The target is a Nudix hydrolase domain-containing protein from Actinomycetes, and the sequence shown may be one domain of a longer protein. Nudix hydrolases are a broad family of enzymes, many of which cleave nucleoside diphosphates linked to other groups. The binder is a minibinder of 63 residues. Every structure here was modelled, and every change in binding came from computed scoring of those modelled interfaces, not from a laboratory measurement.

Target sequence: MAELPRHSVSVAGVVVRDDGRILVIRRADDGRWEPPGGVLELDETFEEGVRREVREETGVAVTVTRLTGVYKNLRRGVVALVFHCTPRTAREVGSSGGASPVDPPVGPRDGEAREVRWMSRDEVERMMLPAYAVRVGDAMARSGVAVRVHDGAVLLDTSAP
Starting binder sequence: SYSRIALIYAKNHAKNTLKALREGNLEMAKQLIEAVMEDPEKGKYFIELMTAVAEGKEVDLNV

In silico complex, binder last:
Amino acid sequence: MAELPRHSVSVAGVVVRDDGRILVIRRADDGRWEPPGGVLELDETFEEGVRREVREETGVAVTVTRLTGVYKNLRRGVVALVFHCTPRTAREVGSSGGASPVDPPVGPRDGEAREVRWMSRDEVERMMLPAYAVRVGDAMARSGVAVRVHDGAVLLDTSAP
Amino acid sequence: SYSRIALIYAKNHAKNTLKALREGNLEMAKQLIEAVMEDPEKGKYFIELMTAVAEGKEVDLNV
Repeated sequence: MAELPRHSVSVAGVVVRDDGRILVIRRADDGRWEPPGGVLELDETFEEGVRREVREETGVAVTVTRLTGVYKNLRRGVVALVFHCTPRTAREVGSSGGASPVDPPVGPRDGEAREVRWMSRDEVERMMLPAYAVRVGDAMARSGVAVRVHDGAVLLDTSAP
Repeated sequence: SYSRIALIYAKNHAKNTLKALREGNLEMAKQLIEAVMEDPEKGKYFIELMTAVAEGKEVDLNV
């Protein structure tokens, strides 16, 4: 008997610093670079999930600004919702006595970040697989929400149906 | 059919792998190869495409 197909929902943040650098993590399990993110918990809003995942994987507090893309991984059955974010500065947090971003933590879960970096756009293009590097460009677009399909590494990019 | 989609992905893997190799980006090339080889059908097409390229044949990587 065939099981009904199931998808999981993930959220991620493309966190853009004032100088244009992008917050990225290197996964412990496969060494791949990605924007910070993870599975959305049942009791979270999208923004809550993005803030939590970014904080847990990188130590960075963010403002979530807008949805910039939806990415379906055909290999794994994952639907990822990706949001543009900005890091909260000491000024933004300091009015309430908050803290600056801290050194990147190693997450408590297997498969969490091994390394955290602020990459330039050129570094993203060189170091991220195409299916993930495209998300940075999508998030930096002036408007719109990209809808893309991929196999975990490359996009399903067809010029004809 | 899945075969047509698998060929499209294999072509895209080949295109990106060749680009990475031309740029000396061996880690990217490795990741792309590892990913495509996880699927037997995509891997088969990928090997055929890359073999043809290595033999100097003209290969259509457009999808």

The site on the target combined greasy and charged surface. One part was a helix and the loop beside it, with E125, R126, M127, M128, L129 and P130. Another was a stretch of loop with D151, A153, V154, L155, L156, D157 and T158. R32, L74 and R75 lay nearby. D151 carried a negative charge, R32 and R75 positive ones, and much of the rest was nonpolar.

The starting binder met this surface mainly with its first two helices. On helix 1, I8 and Y9 covered L156, N12 and H13 lay against V154, H13 also H-bonded to D151, and N16 rested on P130. On helix 2, M28 and L32 faced the M127 to L129 stretch, while E38 paired with R75. N25, in the loop between the helices, H-bonded to the backbone of R126, and K42 on helix 3 formed a salt bridge with D151.

Each design below changed the baseline, meaning the best design so far. A design became the new baseline only if its prediction improved; otherwise the baseline stayed as it was. Try guessing each outcome once the substitutions are named.

The first design combined three substitutions: I to V at position 5, L to A at position 32 and A to G at position 35. Its predicted affinity was far lower, so the baseline stayed. In the baseline, L32 covered the target's L129, while I5 and A35 made only slight contact, with L156 and with R32 and A153. The model gave no reliable placement for the variant. All three changes removed nonpolar bulk, which may have mattered, but their effects cannot be separated.

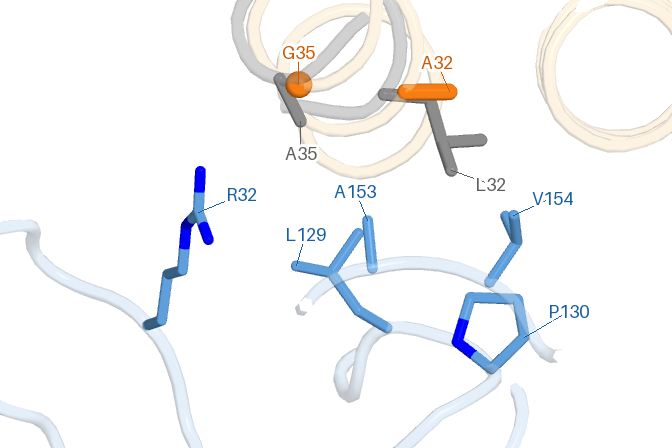
The substitutions L32A and A35G, with the old side chains in gray, the new ones in orange and target residues R32, L129, P130, A153 and V154 in blue; the variant is laid onto the earlier design's pose. Only one of the repeated predictions is pictured each time, with dashes for its possible hydrogen bonds; the text goes by what most predictions agree on, which may be fewer bonds.

At position 28, on helix 2, M to Q gave weaker predicted binding, and M28 was retained. M28 had sat against the target's M127, M128 and L129, a wholly nonpolar group. The new contacts could not be placed with confidence. A likely reason is that Q is polar and so a poorer partner for these greasy side chains.

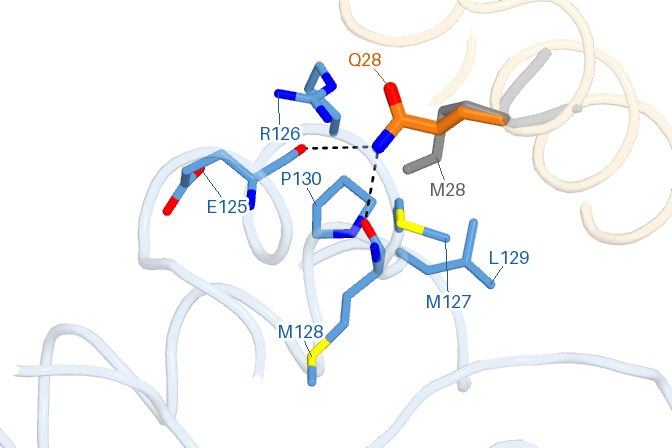
The substitution M28Q beside target residues M127, M128 and L129.

N to H at position 16, on helix 1, was predicted to boost binding, and this design became the baseline. N16 had touched only P130 on the target; H16 reached both P130 and V154. L32 of the binder also gained contact with P130. The larger, aromatic ring of H probably offered more surface to these two nonpolar residues.

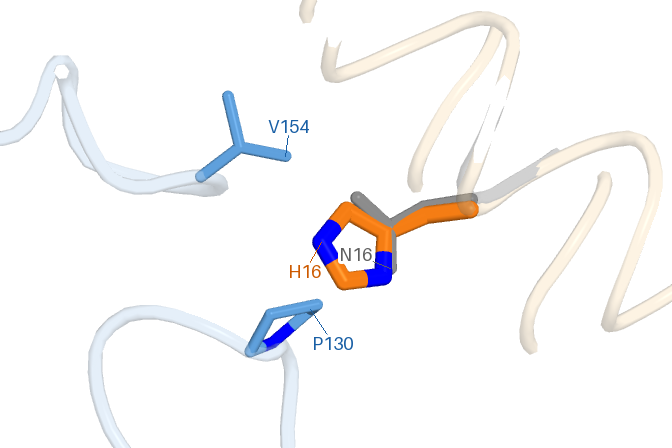
The substitution N16H beside target residues P130 and V154.

Position 28 was changed again, this time M to E. Predicted affinity fell a long way, and the baseline kept M28. The target surface there was the same nonpolar trio, M127, M128 and L129, and the model again found no dependable placement. A full negative charge is probably costly to bury against such residues.

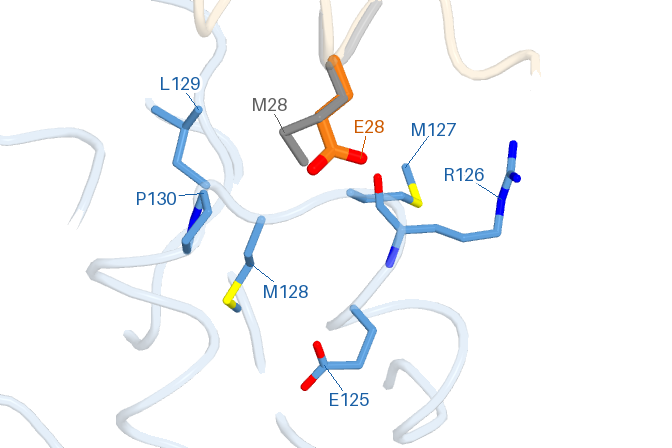
The substitution M28E near target residues M127, M128 and L129, with the variant laid onto the earlier design's pose.

H to E at position 13, on helix 1, caused the modelled interface to deteriorate severely, so H13 stayed. H13 had H-bonded to the target's D151 and rested on V154. E13 kept the V154 contact but placed a negative charge close to D151, which is also negative. That repulsion is the likeliest reason, and a new salt bridge from the binder's E38 to the target's R32 did not make up for it.

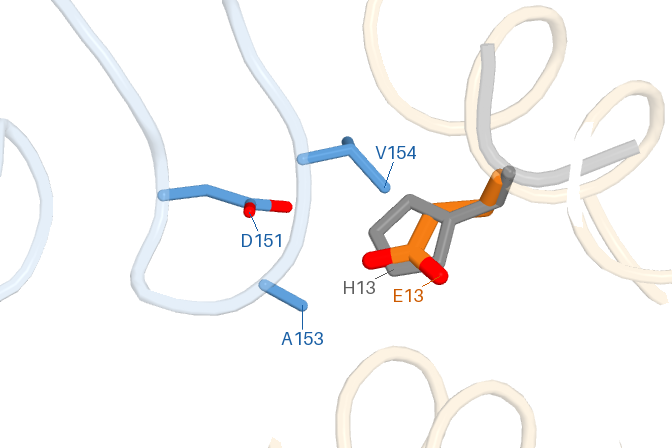
The substitution H13E beside target residues D151, A153 and V154.

With L to V at position 32, on helix 2, predicted binding was weaker, and L32 was kept. L32 had covered the target's L129 and P130; V32 only grazed L129 and lost P130. The shorter side chain probably left part of this nonpolar patch uncovered.

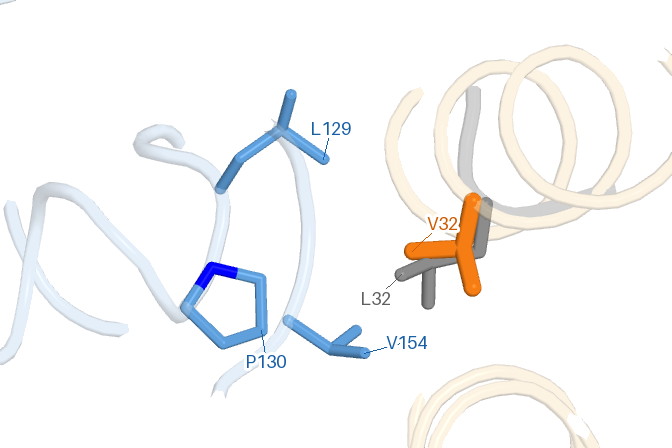
The substitution L32V beside target residues L129, P130 and V154.

N to Y at position 25, in the loop between helices 1 and 2, made predicted affinity much lower. The baseline therefore kept N25, whose side chain H-bonded to the backbone of the target's R126. No trustworthy placement emerged for Y25. Y is much bulkier than N and may not have fitted where the smaller polar side chain did.

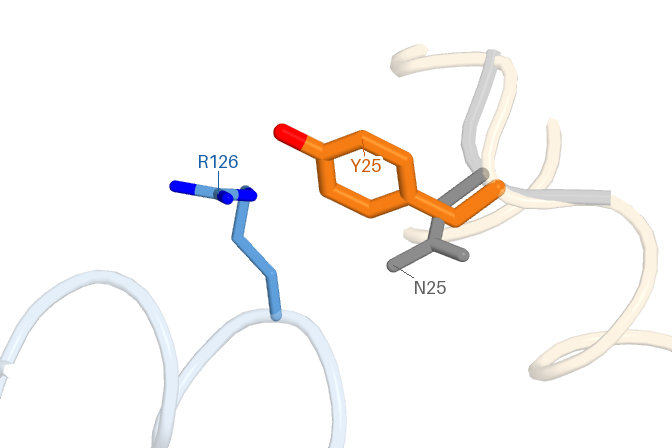
The substitution N25Y beside target residue R126.

The H now at position 16 was replaced in a design carrying H to K. It was predicted to diminish binding greatly, and H16 remained. K16 still touched the target's P130 but no longer V154, and elsewhere the binder's Y9 lost an H-bond to the backbone of H150. A flexible, charged chain is probably a poorer match than an aromatic ring for P130 and V154.

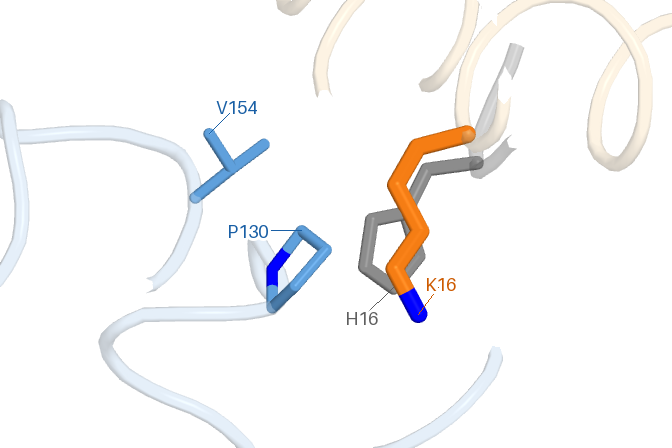
The substitution H16K beside target residues P130 and V154.

Y to I at position 9, on helix 1, left predicted affinity about the same, so the baseline was unchanged. Y9 had spread over the target's L74, H150, D151, V154, L155 and L156, with an H-bond to the backbone of H150. I9 kept only D151, V154 and L156, and the salt bridge between the binder's K42 and D151 disappeared as well. The contacts do not explain why so many losses cost so little.

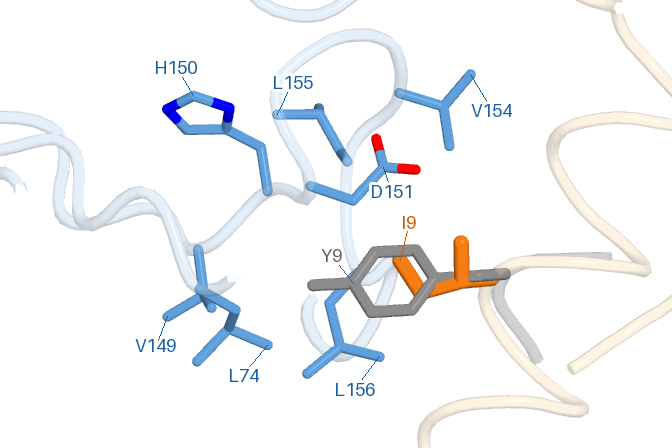
The substitution Y9I beside target residues L74, H150, D151, V154, L155 and L156.

The same position was then tried with Y to T. Predicted binding was essentially level with the baseline, which again kept Y9. T9 held on to the target's D151 and L156 alone, while the binder's I5 picked up contact with L74. That gain may have offset part of the loss, though the contacts leave the matter open.

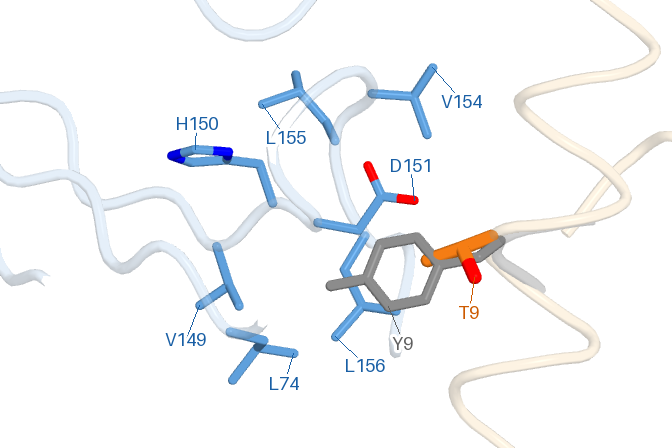
The substitution Y9T beside target residues L74, H150, D151, V154, L155 and L156.

I to V at position 5, near the start of helix 1, made no real difference to the modelled interface, and I5 stayed. Both side chains brushed the target's L156 only lightly. They are also similar in size and equally nonpolar, so little change is what one would expect.

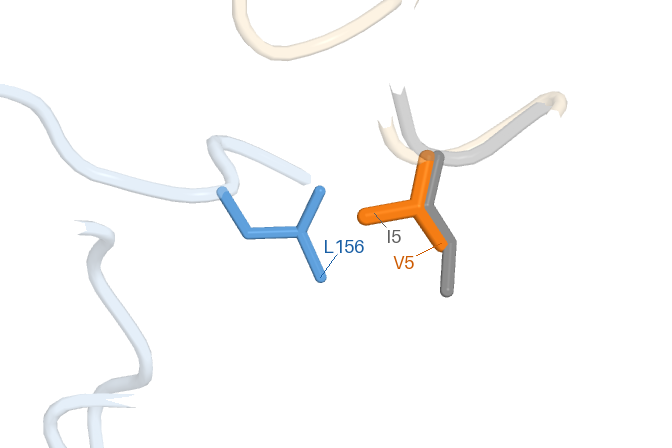
The substitution I5V beside target residue L156.

Another design joined three substitutions: N to E at position 25, L to H at position 32 and E to Y at position 38. Predicted affinity was far lower, and none was carried forward. The baseline residues had H-bonded to the backbone of R126 (N25), covered L129 and P130 (L32) and formed a salt bridge with R75 (E38). No reliable placement was found for the replacements. The set put all three of these contacts at risk, and no single change can be blamed.

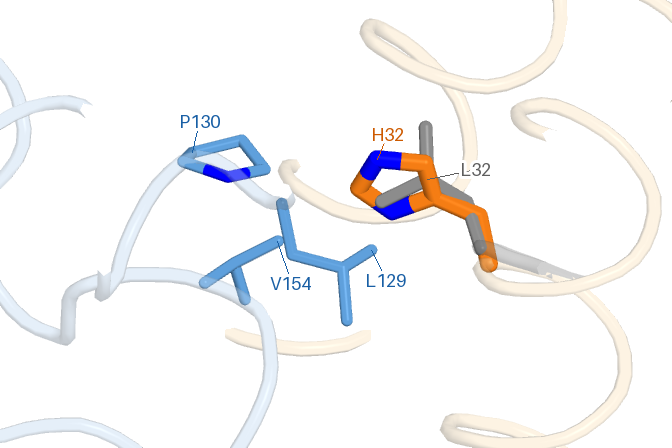
The substitution L32H beside target residues L129, P130 and V154.

H to Y at position 13 produced higher predicted affinity and a new baseline. Y13 kept the H-bond to the target's D151 and now lay against D151, A153 and V154, where H13 had rested on V154 alone. The binder's Y9 lost its contact with L74 and its H-bond to the backbone of H150. The larger aromatic ring, still able to H-bond, probably more than repaid that.

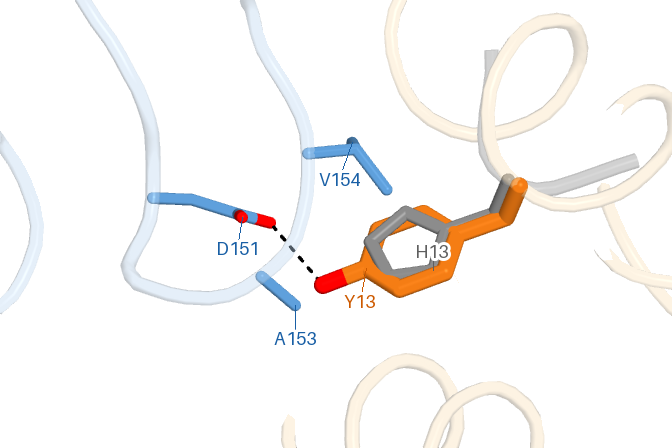
The substitution H13Y beside target residues D151, A153 and V154.

Three substitutions came together in the following design: Y to L at position 13, L to F at position 32 and E to G at position 38. Predicted binding was much weaker, so the baseline held. L32 had covered the target's L129, and E38 had made slight contact with R75. The variant had no dependable placement. L cannot form the H-bond that Y13 made to D151, which may have contributed, but the three effects are not separable.

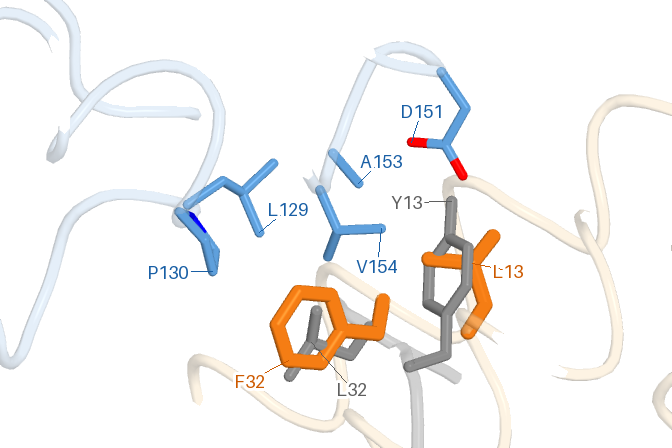
The substitutions Y13L and L32F beside target residues L129, P130, D151, A153 and V154.

L to F at position 32 was also modelled alone. Predicted affinity was lower, and L32 stayed. Oddly, F32 touched more of the target, reaching L129, P130 and V154 where L32 had covered only L129. The contacts therefore do not explain the result; the bulkier ring may have fitted less comfortably.

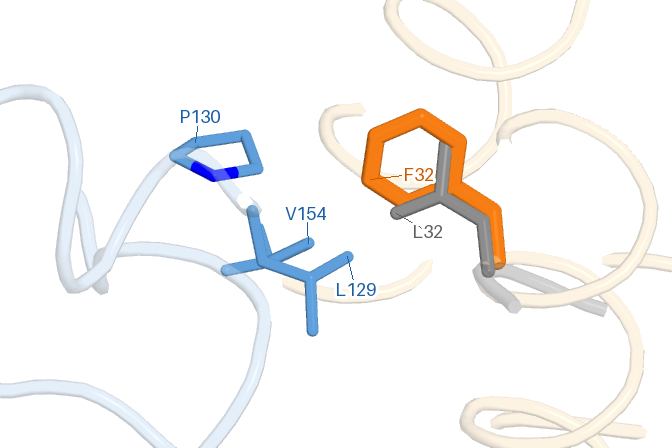
The substitution L32F beside target residues L129, P130 and V154.

Y to L at position 9, M to L at position 28 and V to I at position 53 were combined in one design. The modelled interface improved, and all three were carried into the new baseline. L9 touched the target's D151 and L156, fewer residues than Y9 had. L28 kept L129 but lost M127 and M128. Position 53, on helix 3, had no steady target contact before or after. The contacts shrank, so they do not explain the gain, and it cannot be assigned to any one change.

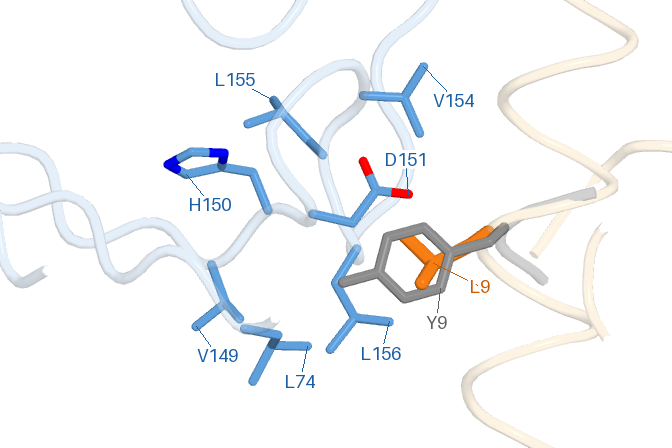
The substitution Y9L beside target residues L74, H150, D151, V154, L155 and L156.

The next combination was L to Y at position 9, Y to H at position 13 and A to I at position 35. It was predicted to diminish binding severely, and the baseline did not change. Y9 regained a wide set of target contacts, from L74 to L156, and I35 lay against R32, L129 and A153. H13, however, kept D151 and V154 but lost A153, and the binder's I5 lost L156. Giving up the larger ring at position 13 may have hurt, though the design does not isolate it.

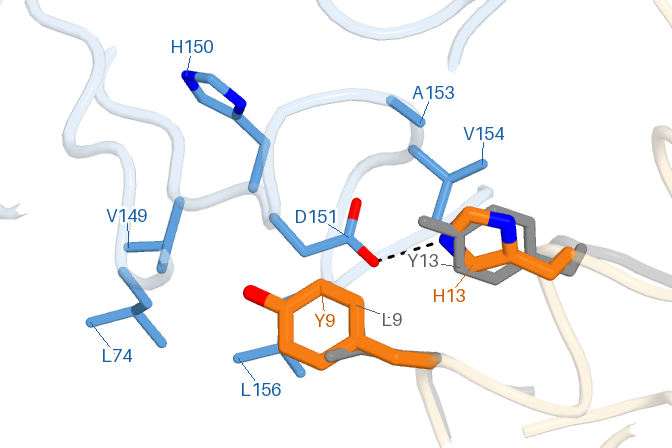
The substitutions L9Y and Y13H beside target residues L74, H150, D151, A153, V154 and L156.

Y to R at position 13 gave weaker predicted binding, so Y13 was kept. R13 formed a salt bridge with the target's D151 and still touched V154, but contact with A153 was gone. Opposite charges alone evidently did not match Y13 in the model, perhaps because R lacks an aromatic ring to cover the nonpolar neighbors.

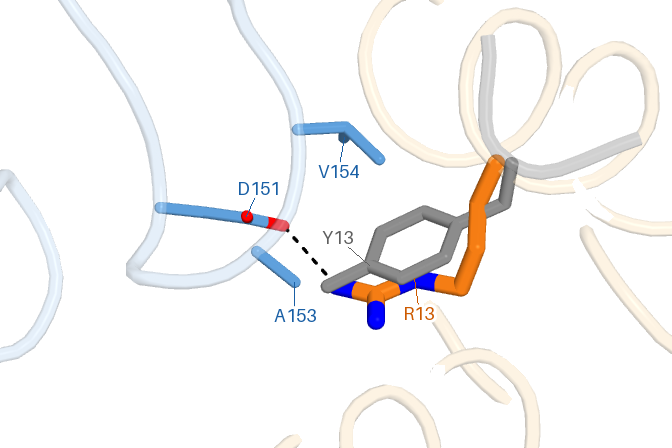
The substitution Y13R beside target residues D151, A153 and V154.

One further design carried L to M at position 9, N to S at position 25 and A to D at position 35. Predicted affinity dropped sharply, and the baseline stood. M9 gained V154 and L155 on the target, and D35 formed salt bridges with R32 and R75. Against that, S25 made only fleeting contact with R126 in place of N25's H-bond, and D35 brought a negative charge near D151. Either could have contributed, but the combination hides their separate effects.

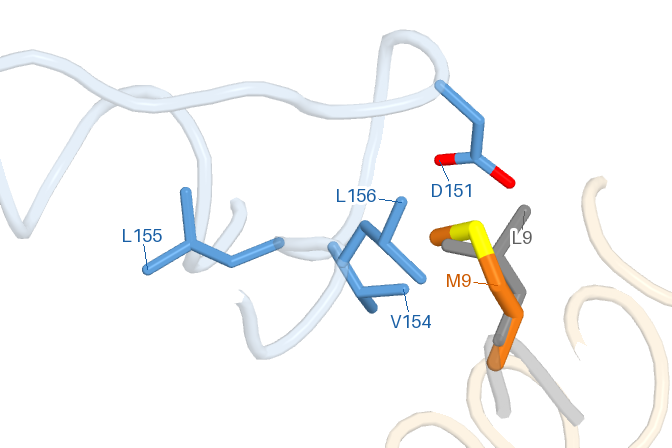
The substitution L9M beside target residues D151, V154, L155 and L156.

The overall best was the design that introduced L9, L28 and I53 on top of H16 and Y13. Its predicted affinity was far higher than that of the starting binder, and its modelled interface was confident.

Final binder sequence: SYSRIALILAKNYAKHTLKALREGNLELAKQLIEAVMEDPEKGKYFIELMTAIAEGKEVDLNV

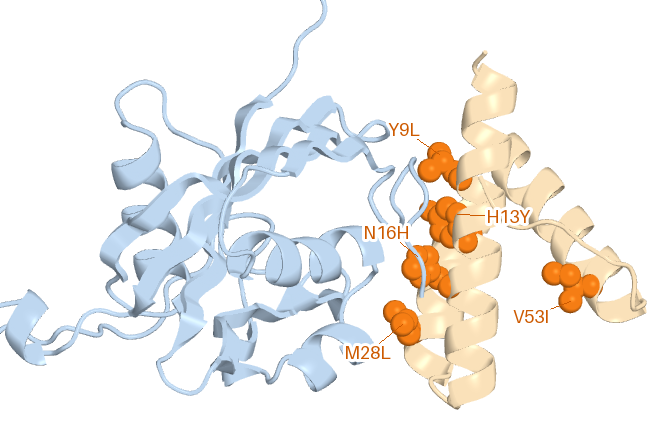
The whole final complex, with the target in pale blue, the binder in pale orange and the side chains that differ from the start as orange spheres.

Taken together, the predictions favor a binder whose first helix lies along D151 to L156 and whose second helix covers L129 and P130. Position 13 mattered most clearly: it wanted an aromatic side chain that can also H-bond to D151. Y was predicted to beat H, R was weaker despite its salt bridge, and negative E was much worse. Position 16 favored H, whose ring covered P130 and V154, over N and especially over K.

Position 28 called for a nonpolar side chain near L129. Q and E both lowered predicted affinity; L was part of the best design, but whether it beats M was never tested alone. At position 32, L was the best size tried, with V and F each weaker alone. N at position 25 is worth keeping for its H-bond to the backbone of R126: Y was much worse alone, while E and S failed only in combinations.

Some positions were more forgiving. I and V were equivalent at position 5, and Y, I and T were about level at position 9, where L's own contribution remains unknown. A35 is best left small for now, since G, I and D appeared only in combinations that did much worse. N12, against V154 and the backbone of L155, and K42, paired with D151, were never varied, so their importance is untested. Above all, the predictions advise against negative charge near D151, charged or polar groups against the greasy M127 to L129 patch, and judging a substitution by its number of contacts alone.